# Fitting a minibinder to a putative diguanylate cyclase from Thermosipho

This site on a putative diguanylate cyclase from Thermosipho mixes aromatic and aliphatic side chains with charged ones, many of them on loops. A binder faces two chemical tasks at once: covering the nonpolar surface, and leaving each nearby charge either a partner or access to water.

Target sequence: MEYLLNLFNGNWVDEITRLPNKDFFENIYPLLKKSNTTFYLIYLDLKFESEEQSEINFVIARIASIIKHSVRIPKDFICRSSEKGFVIILHGVNEIIAKQISSRIKESLDYLLLNYGNKNIKIETDIKIEALGGAPSE

Starting design, a helical minibinder of 86 residues: SEEEELKREVDEKIRELMKKFGGAGMIIMQSFDYVLDLGKSEEQRINILKRFKELAKELMEIEDVEKALEKLEKYVERIKREAAAQ

Predicted structure:
């Protein structure tokens, strides 16, 4: 767990959302893959038109809040994996439940209309699911 | 303010928990941020902060990360129930 010591310097926390960032996710991914426990990862990629960072930050912060309220905190874990992307790490579920959770999140986001200044922002989401771990250790 | 001072104290406790628990410390931080957002008033947020300080002291005494996360879950569920009950 030595790579987590660097978090005390703020290197792995996203300043917009306070979620773990891409570098943190990349460091834990091999640990999840080697685990005896099965994890399901929901990858969310957001598509919306924006020419300005403040607008992106507003959207990302709002979406992060919606995701937190759509999952089982603290059992589920969320990272900001890219500028417009998130990964949700599900523990203790099967594929059917993982798909149900992803569909619930997508539905919440598909019906969301955000206002920034005088501009209405509609968000499209792409979702992918990956199963990791569950292999016996020798 | 009392809320702002408590937030600084909680941030220090979270840093200590991250040193002790590694990746589970990120789960603790994410869970705390979630429950603090449930506080609709300054009084509610101060109560959440004070109770987290007590939880953090207890978590520092727990060696088994799974037991620590169980205790965290109970704290989160308690705050959620109180927020819903008003």
């Amino acid at each position: 767990m030595e790579y987590l010591l660097n978090l005390f310097n703020g290197n792995w926390v996203d300043e917009i959302t306070r979620l773990p960032n891409k570098d943190f996710f990349e460091n834990i991914y091999p640990l999840l893959k080697k685990s005896n426990t099965t994890f399901y990862l929901i990858y969310l990629d957001l598509k919306f038109e924006s020419e300005e960072q403040s607008e992106i930050n507003f959207v990302i912060a709002r979406i992060a809040s919606i995701i937190k309220h759509s999952v089982r905190i603290p059992k589920d874990f969320i990272c900001r994996s890219s500028e417009k992307g998130f990964v949700i790490i599900l523990h203790g579920v099967n594929e059917i439940i993982a798909k149900q959770i992803s569909s619930r999140i997508k539905e919440s986001l598909d019906y969301l209309l955000l206002n920034y200044g005088n501009k209405n922002i509609k968000i499209e989401t792409d979702i992918k699911i990956e199963a990791l771990g569950g292999a016996p250790s020798e | 303010s009392e809320e702002e001072e408590l937030k600084r104290e909680v941030d220090e406790k979270i840093r200590e928990l991250m040193k002790k628990f590694g990746g589970a410390g990120m789960i603790i931080m994410q869970s705390f941020d979630y429950v603090l957002d449930l506080g609709k008033s300054e009084e509610q947020r101060i109560n959440i902060l004070k109770r987290f300080k007590e939880l953090a002291k207890e978590l520092m005494e727990i060696e088994d990360v799974e037991k620590a996360l169980e205790k965290l879950e109970k704290y989160v569920e308690r705050i959620k129930r109180e927020a819903a009950a008003q």

Every structure and binding effect described here is predicted by computation, and none is measured. Each candidate makes one or two replacements in the current lead, the best design so far, and is compared with it.

## 1. M18R

In the starting design, M18 on the binder's first helix rests against target F8. With arginine in its place, the candidate is predicted to bind much more tightly and becomes the current lead.

Binder R18 gives up F8 and only grazes target V13. A charged side chain may suit a partly exposed position better than methionine, but the contacts do not explain so large a gain.

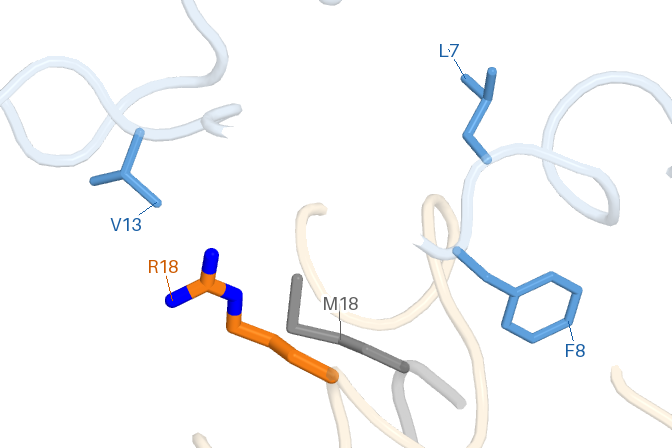
M18R beside target L7, F8 and V13, with the old side chain in gray, the new one in orange and target residues in blue. Dashes in these pictures mark polar contacts in a single prediction; the discussion ignores those that don't recur across predictions.

## 2. M26W and D37Y

Both replacements lie on binder helix 2, where M26 nestles among target W12, V13, P20 and F24, and D37 just reaches target S65. The predicted effect is strongly negative, and the pair is dropped.

The candidate cannot be placed reliably on the target, so its contacts are unknown. Tryptophan may be too bulky for the space methionine occupies, though the tyrosine could also contribute.

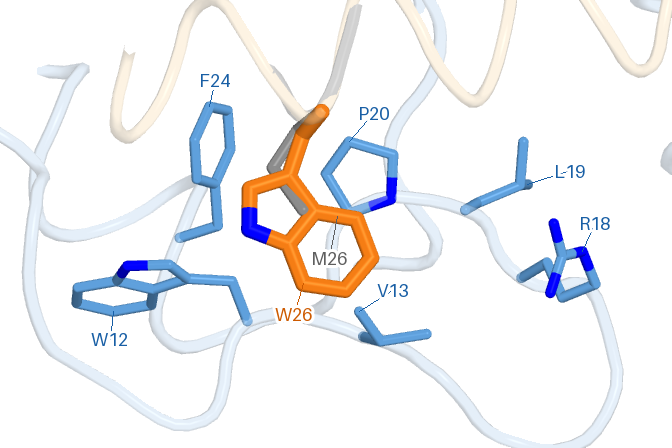
M26W laid onto the earlier design's pose, with target W12, V13, R18, L19, P20 and F24.

## 3. M29E

Binder M29, also on helix 2, lies against target V13 and R18. The glutamate version is predicted to bind far more weakly, so methionine stays.

E29 forms a salt bridge with target R18, and binder I27 picks up target P74, but position 29 no longer covers V13. The ion pair probably cannot repay the lost nonpolar contact and the cost of drawing a carboxylate out of water.

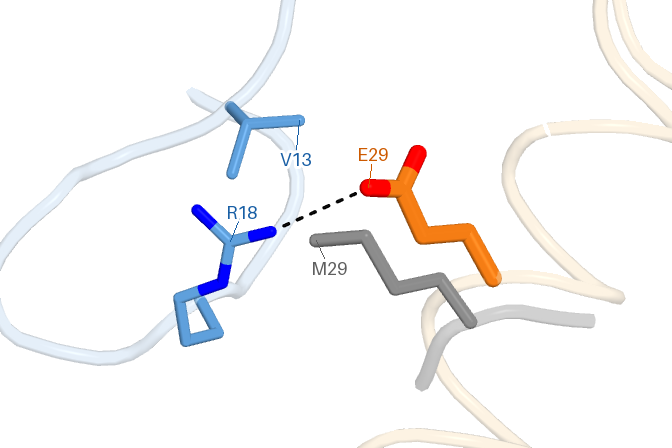
M29E with target V13 and R18.

## 4. V76I

On binder helix 4, V76 meets target P74. Enlarging it to isoleucine has an essentially neutral predicted effect, and the current lead stands.

I76 reaches target I73 as well as P74. Elsewhere, binder D11 gains a salt bridge to target R18, while binder E73 loses its packing against target K75. These small shifts may offset one another.

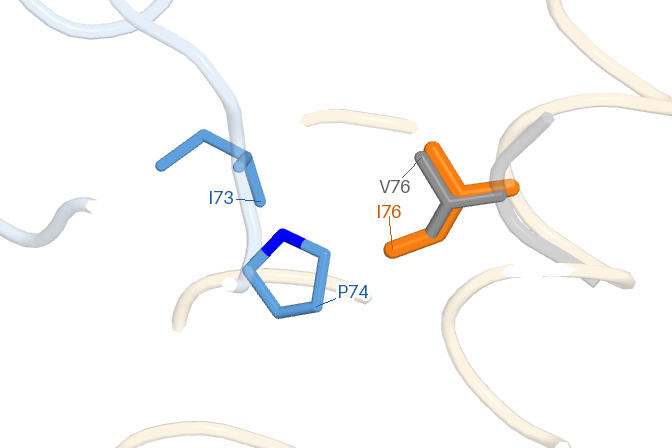
V76I with target I73 and P74.

## 5. M26R

Here arginine replaces binder M26, amid target W12, V13, P20 and F24, with nothing else changed. Predicted binding is much weaker, and the replacement is discarded.

No dependable bound arrangement emerges. A likely reason is that this nonpolar patch offers a long, charged side chain neither a counter-charge nor enough water.

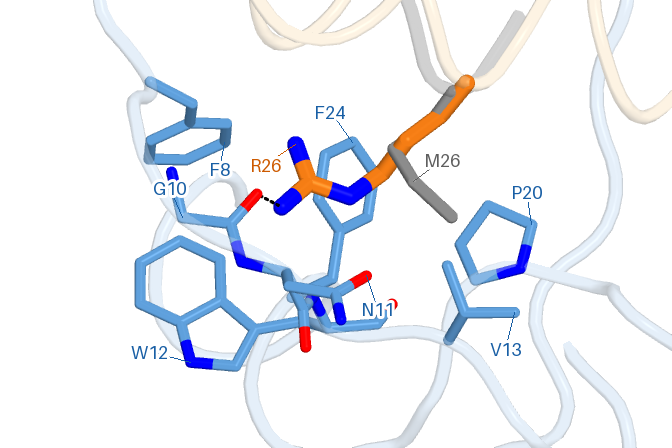
M26R with target F8, G10, N11, W12, V13, P20 and F24.

## 6. M29L and R78K

Binder M29 touches target V13 and R18, whereas R78 on helix 4 has no lasting contact with the target. Together the replacements have a positive predicted effect, and both enter the current lead.

L29 keeps the V13 contact, K78 remains unengaged, and binder D11 forms a salt bridge with target R18. Unlike glutamate, leucine preserves nonpolar cover for V13, and it is less flexible than methionine. That is a plausible source of the gain, although neither replacement is tested alone.

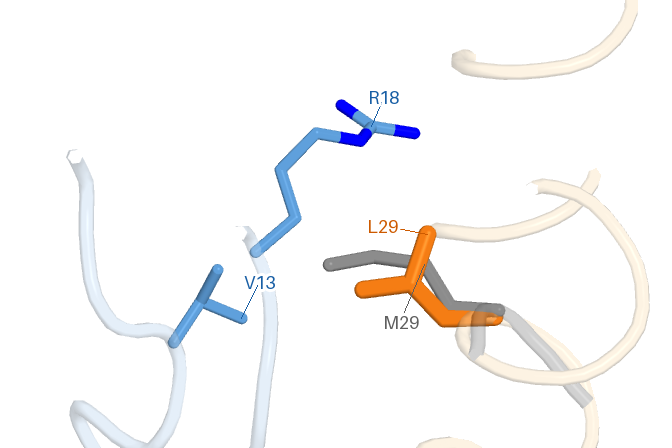
M29L with target V13 and R18.

## 7. E66W

E66 on binder helix 4 sits against target M1. With tryptophan here, the candidate is predicted to bind more weakly and is set aside.

W66 spreads across target M1, E2 and L5, while binder L69 loses M1. The ring may simply displace an existing contact, at the price of a well-solvated glutamate.

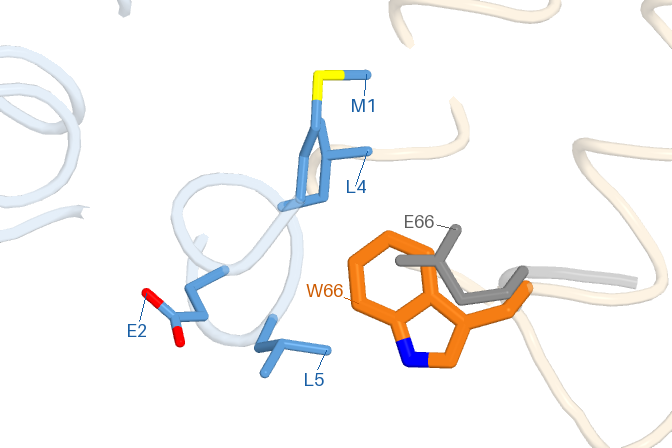
E66W with target M1, E2, L4 and L5.

## 8. G22W

Binder G22, in the loop before helix 2, skims target L4, L7 and F8. The predicted effect of tryptophan is negative, so glycine is retained.

W22 contacts target L5, N6, L7 and F8, and binder R18 gains a hydrogen bond to the backbone of target G10. The added contacts do not account for the loss. Glycine may allow a loop shape that a bulky residue strains.

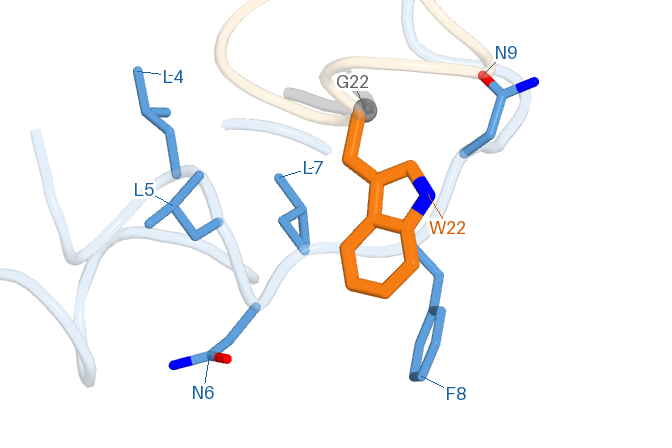
G22W with target L4, L5, N6, L7, F8 and N9.

## 9. M26A and K80R

Binder M26 contacts target W12, V13, P20 and F24, while K80 on helix 4 only brushes target I73. This candidate is predicted to bind more tightly, and both replacements are carried forward.

A26 still touches W12, P20 and F24. R80 lies along target R72, despite their like charges, and hydrogen-bonds to the backbone of I73. Binder R18 now rests on target V13 and pairs with target E15, and binder I27 reaches F24, although binder G23 loses a backbone hydrogen bond to target L4.

Alanine may let neighboring side chains settle closer, while arginine may add a polar anchor. Their shares of the gain cannot be separated.

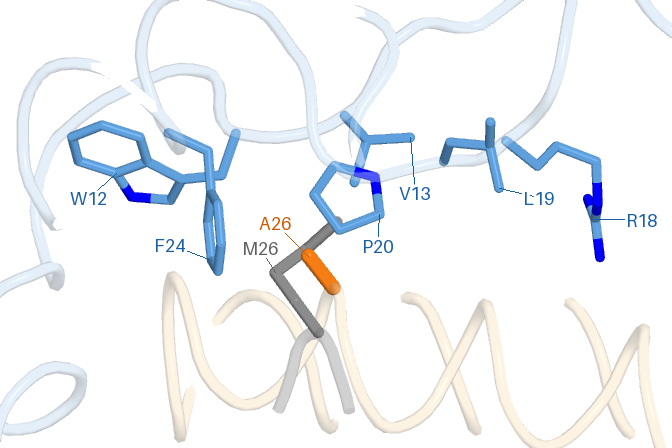
M26A with target W12, V13, R18, L19, P20 and F24.

## 10. A26W and D37L

Binder A26 faces target W12, P20 and F24, and D37 lightly touches target S65 and H69. The predicted effect of the pair is strongly negative, and neither is kept.

W26 contacts target P20, F24 and F77, and L37 contacts S65, K68 and H69. Binder I27 shifts from target F24 to P74, binder Y34 loses H69, and binder R18 loses its bridge to target E15. This suggests that added bulk disturbs the wider interface, though either replacement could be responsible.

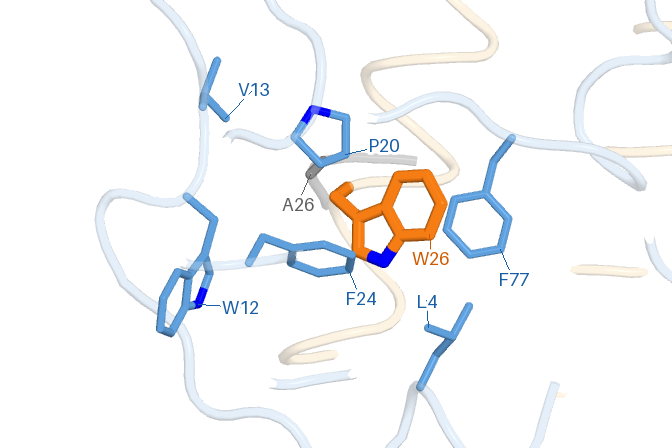
A26W with target L4, W12, V13, P20, F24 and F77.

## 11. K13L and R51Q

Neither K13 on binder helix 1 nor R51 on helix 3 makes a sustained target contact. Predicted binding is about the same after replacement, and the current lead is unchanged.

L13 and Q51 also stay clear of the target, which probably explains why removing two positive charges matters so little.

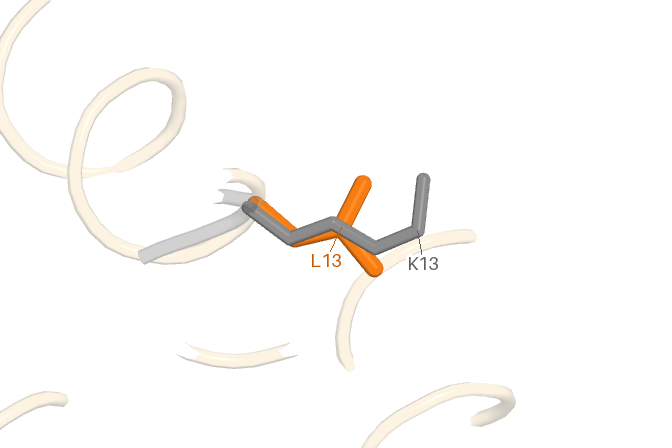
K13L, with no target residue close enough to be drawn.

## 12. A26M and R80E

Binder A26 touches target W12, P20 and F24, while R80 engages target R72 and the I73 backbone. With methionine and glutamate in these places, the candidate is predicted to bind more weakly and is not adopted.

M26 regains target V13, but binder R18 loses target V13 and E15, and binder I27 loses F24. E80 merely grazes I73, forming no bridge with R72 despite its opposite charge. Crowding at position 26 and the missing backbone hydrogen bond are both plausible causes.

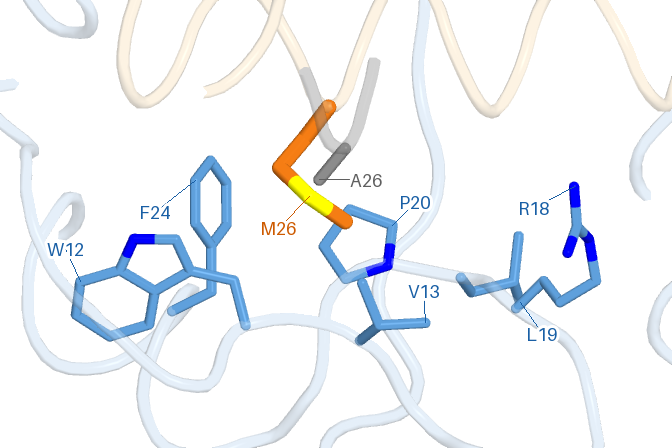
A26M with target W12, V13, R18, L19, P20 and F24.

## 13. E73D

On binder helix 4, E73 rests against target P74 and K75 and forms a salt bridge with the lysine. Shortening it to aspartate makes no clear predicted difference, so E73 remains.

D73 keeps all these interactions, suggesting that the flexible lysine can accommodate either acid.

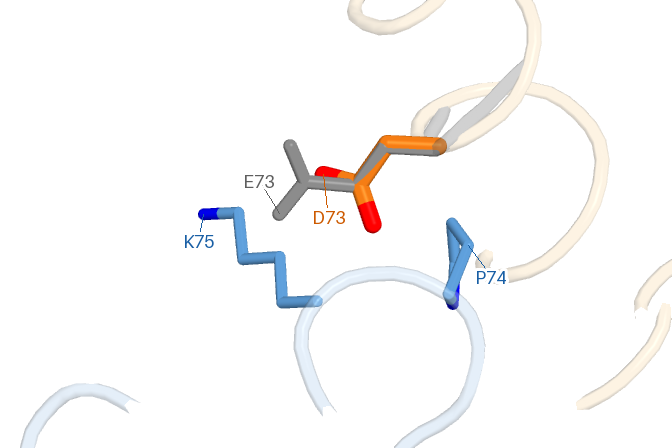
E73D with target P74 and K75.

## 14. R15E and A26L

R15 on binder helix 1 has no regular target partner, while A26 meets target W12, P20 and F24. The combined predicted effect is negative, and the current lead holds.

Binder E15 is likewise unengaged. L26 adds target V13, and binder G23 recovers its backbone bond to target L4. However, binder R18 loses target V13 and E15, and binder I27 loses F24. The same losses accompany methionine, which points to size at position 26, although the charge reversal may also matter.

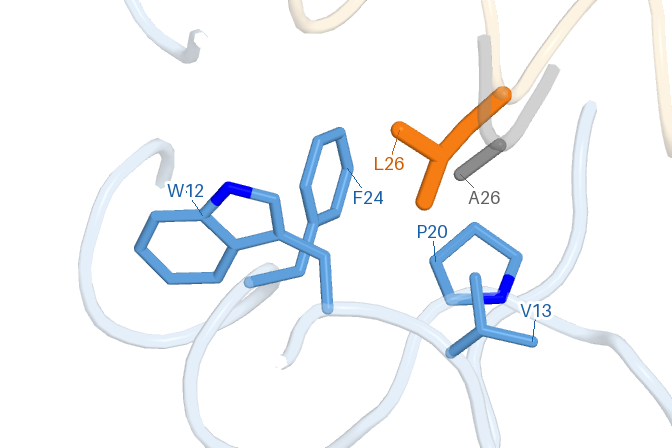
A26L with target W12, V13, P20 and F24.

## 15. K7N

K7 on binder helix 1 places a positive charge near target R18. Neutral asparagine leaves predicted binding roughly level and is not taken forward.

N7 has no persistent target contact. The like-charge encounter disappears, but so does the bridge from binder D11 to target R18, so the two effects may cancel.

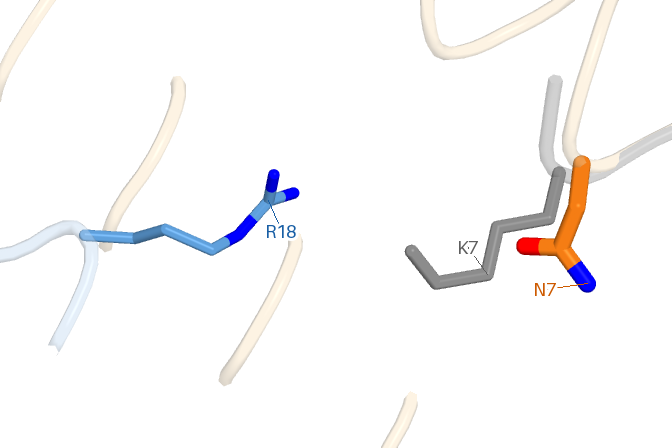
K7N with target R18.

## 16. A26N and F32K

On binder helix 2, A26 lies against target W12, P20 and F24, and F32 makes glancing contact with target R18. This candidate is predicted to bind far more weakly and is dropped.

N26 retains only W12, and K32 brings a positive charge close to target R18. Binder R18 loses target E15, and binder I27 loses F24. A polar amide on a nonpolar patch and charge repulsion could each contribute.

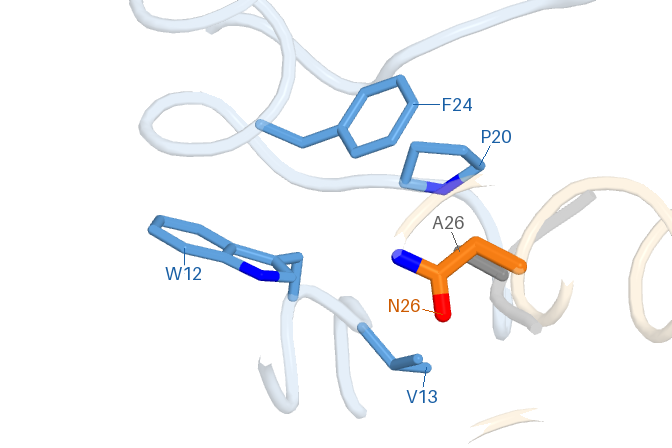
A26N with target W12, V13, P20 and F24.

## 17. V76I and E77D

Binder V76 touches target P74, and its neighbor E77 forms a salt bridge with target R72. The predicted effect of replacing both is about neutral, so the original residues stay.

I76 keeps P74, while the shorter D77 scarcely reaches R72. Since V76I alone is also neutral in an earlier lead, this salt bridge appears to contribute little.

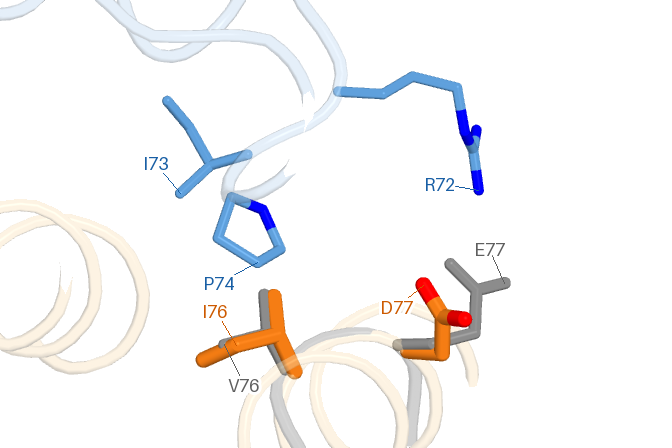
V76I and E77D with target R72, I73 and P74.

## 18. A24L

Near the start of binder helix 2, A24 contacts target L4. The leucine version is predicted to bind about as tightly, and alanine is kept.

L24 finds no partner beyond L4, and binder D11 loses its bridge to target R18. The extra bulk seems to be tolerated without being useful.

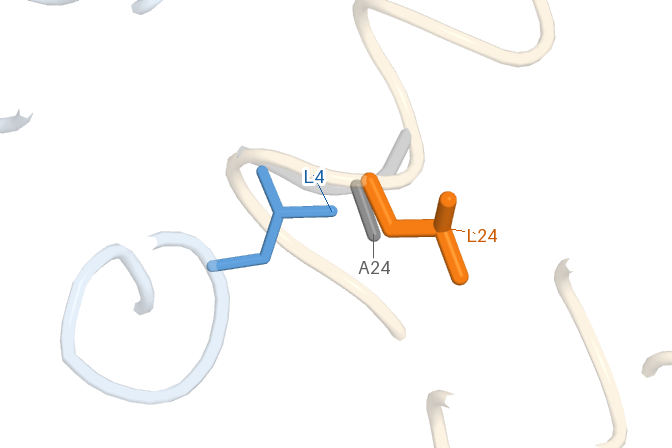
A24L with target L4.

## 19. L69M

L69 on binder helix 4 leans on target M1. Methionine leaves predicted binding essentially unchanged and is not adopted.

M69 reaches target L4 as well as M1. Any benefit from that contact may be spent on ordering a more flexible side chain.

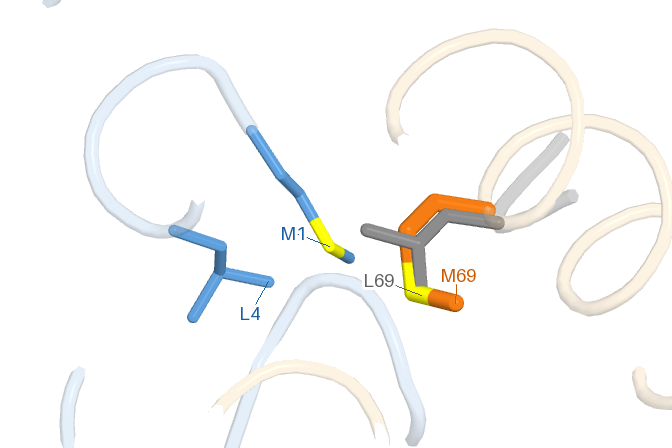
L69M with target M1 and L4.

## What this target asks of a binder

The best design overall is candidate 9, which carries M18R, M26A, M29L, R78K and K80R. It is predicted to bind much more tightly than the starting design, and its interface is modelled with confidence.

Final sequence: SEEEELKREVDEKIRELRKKFGGAGAIILQSFDYVLDLGKSEEQRINILKRFKELAKELMEIEDVEKALEKLEKYVEKIRREAAAQ

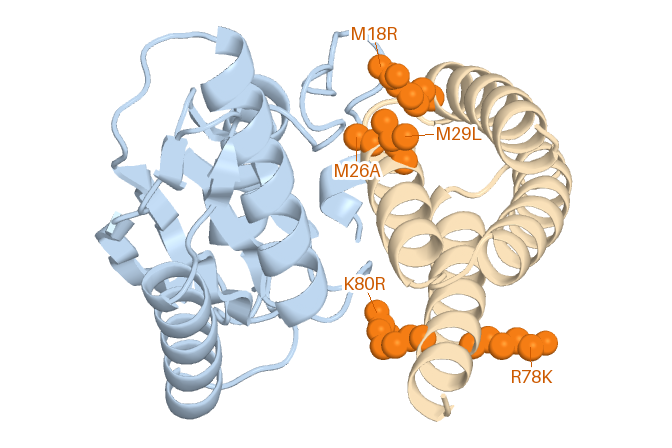
The whole final complex, with the target in pale blue, the binder in pale orange and side chains that differ from the start as orange spheres.

The predictions favor a compact nonpolar face on binder helix 2. Alanine suits position 26, opposite target W12, P20 and F24, though it enters only alongside K80R. Binder I27 covers target L4, F24 and F77, and position 29 favors a nonpolar side chain such as leucine against target V13. Further along, binder Q30 hydrogen-bonds to the backbone of target I78, D33 pairs with target R18, and Y34 lies on target K68, H69 and I73. These three and I27 are never varied, so their preferences remain untested.

On the flanks, the predictions favor arginine at binder position 18, the only replacement to give a gain by itself, which ultimately reaches target V13 and E15. Helix 4 holds the target loop from R72 to K75 through nonpolar L72 and V76, an acid of either length at position 73, and an arginine at 80 that bonds to the backbone.

The predictions disfavor arginine at binder position 26, glutamate at 29, and tryptophan at 22 or 66. Every candidate that enlarges A26 also fares worse, although each carries a second replacement. At this site, an added contact or salt bridge is best judged by what it displaces across the rest of the interface.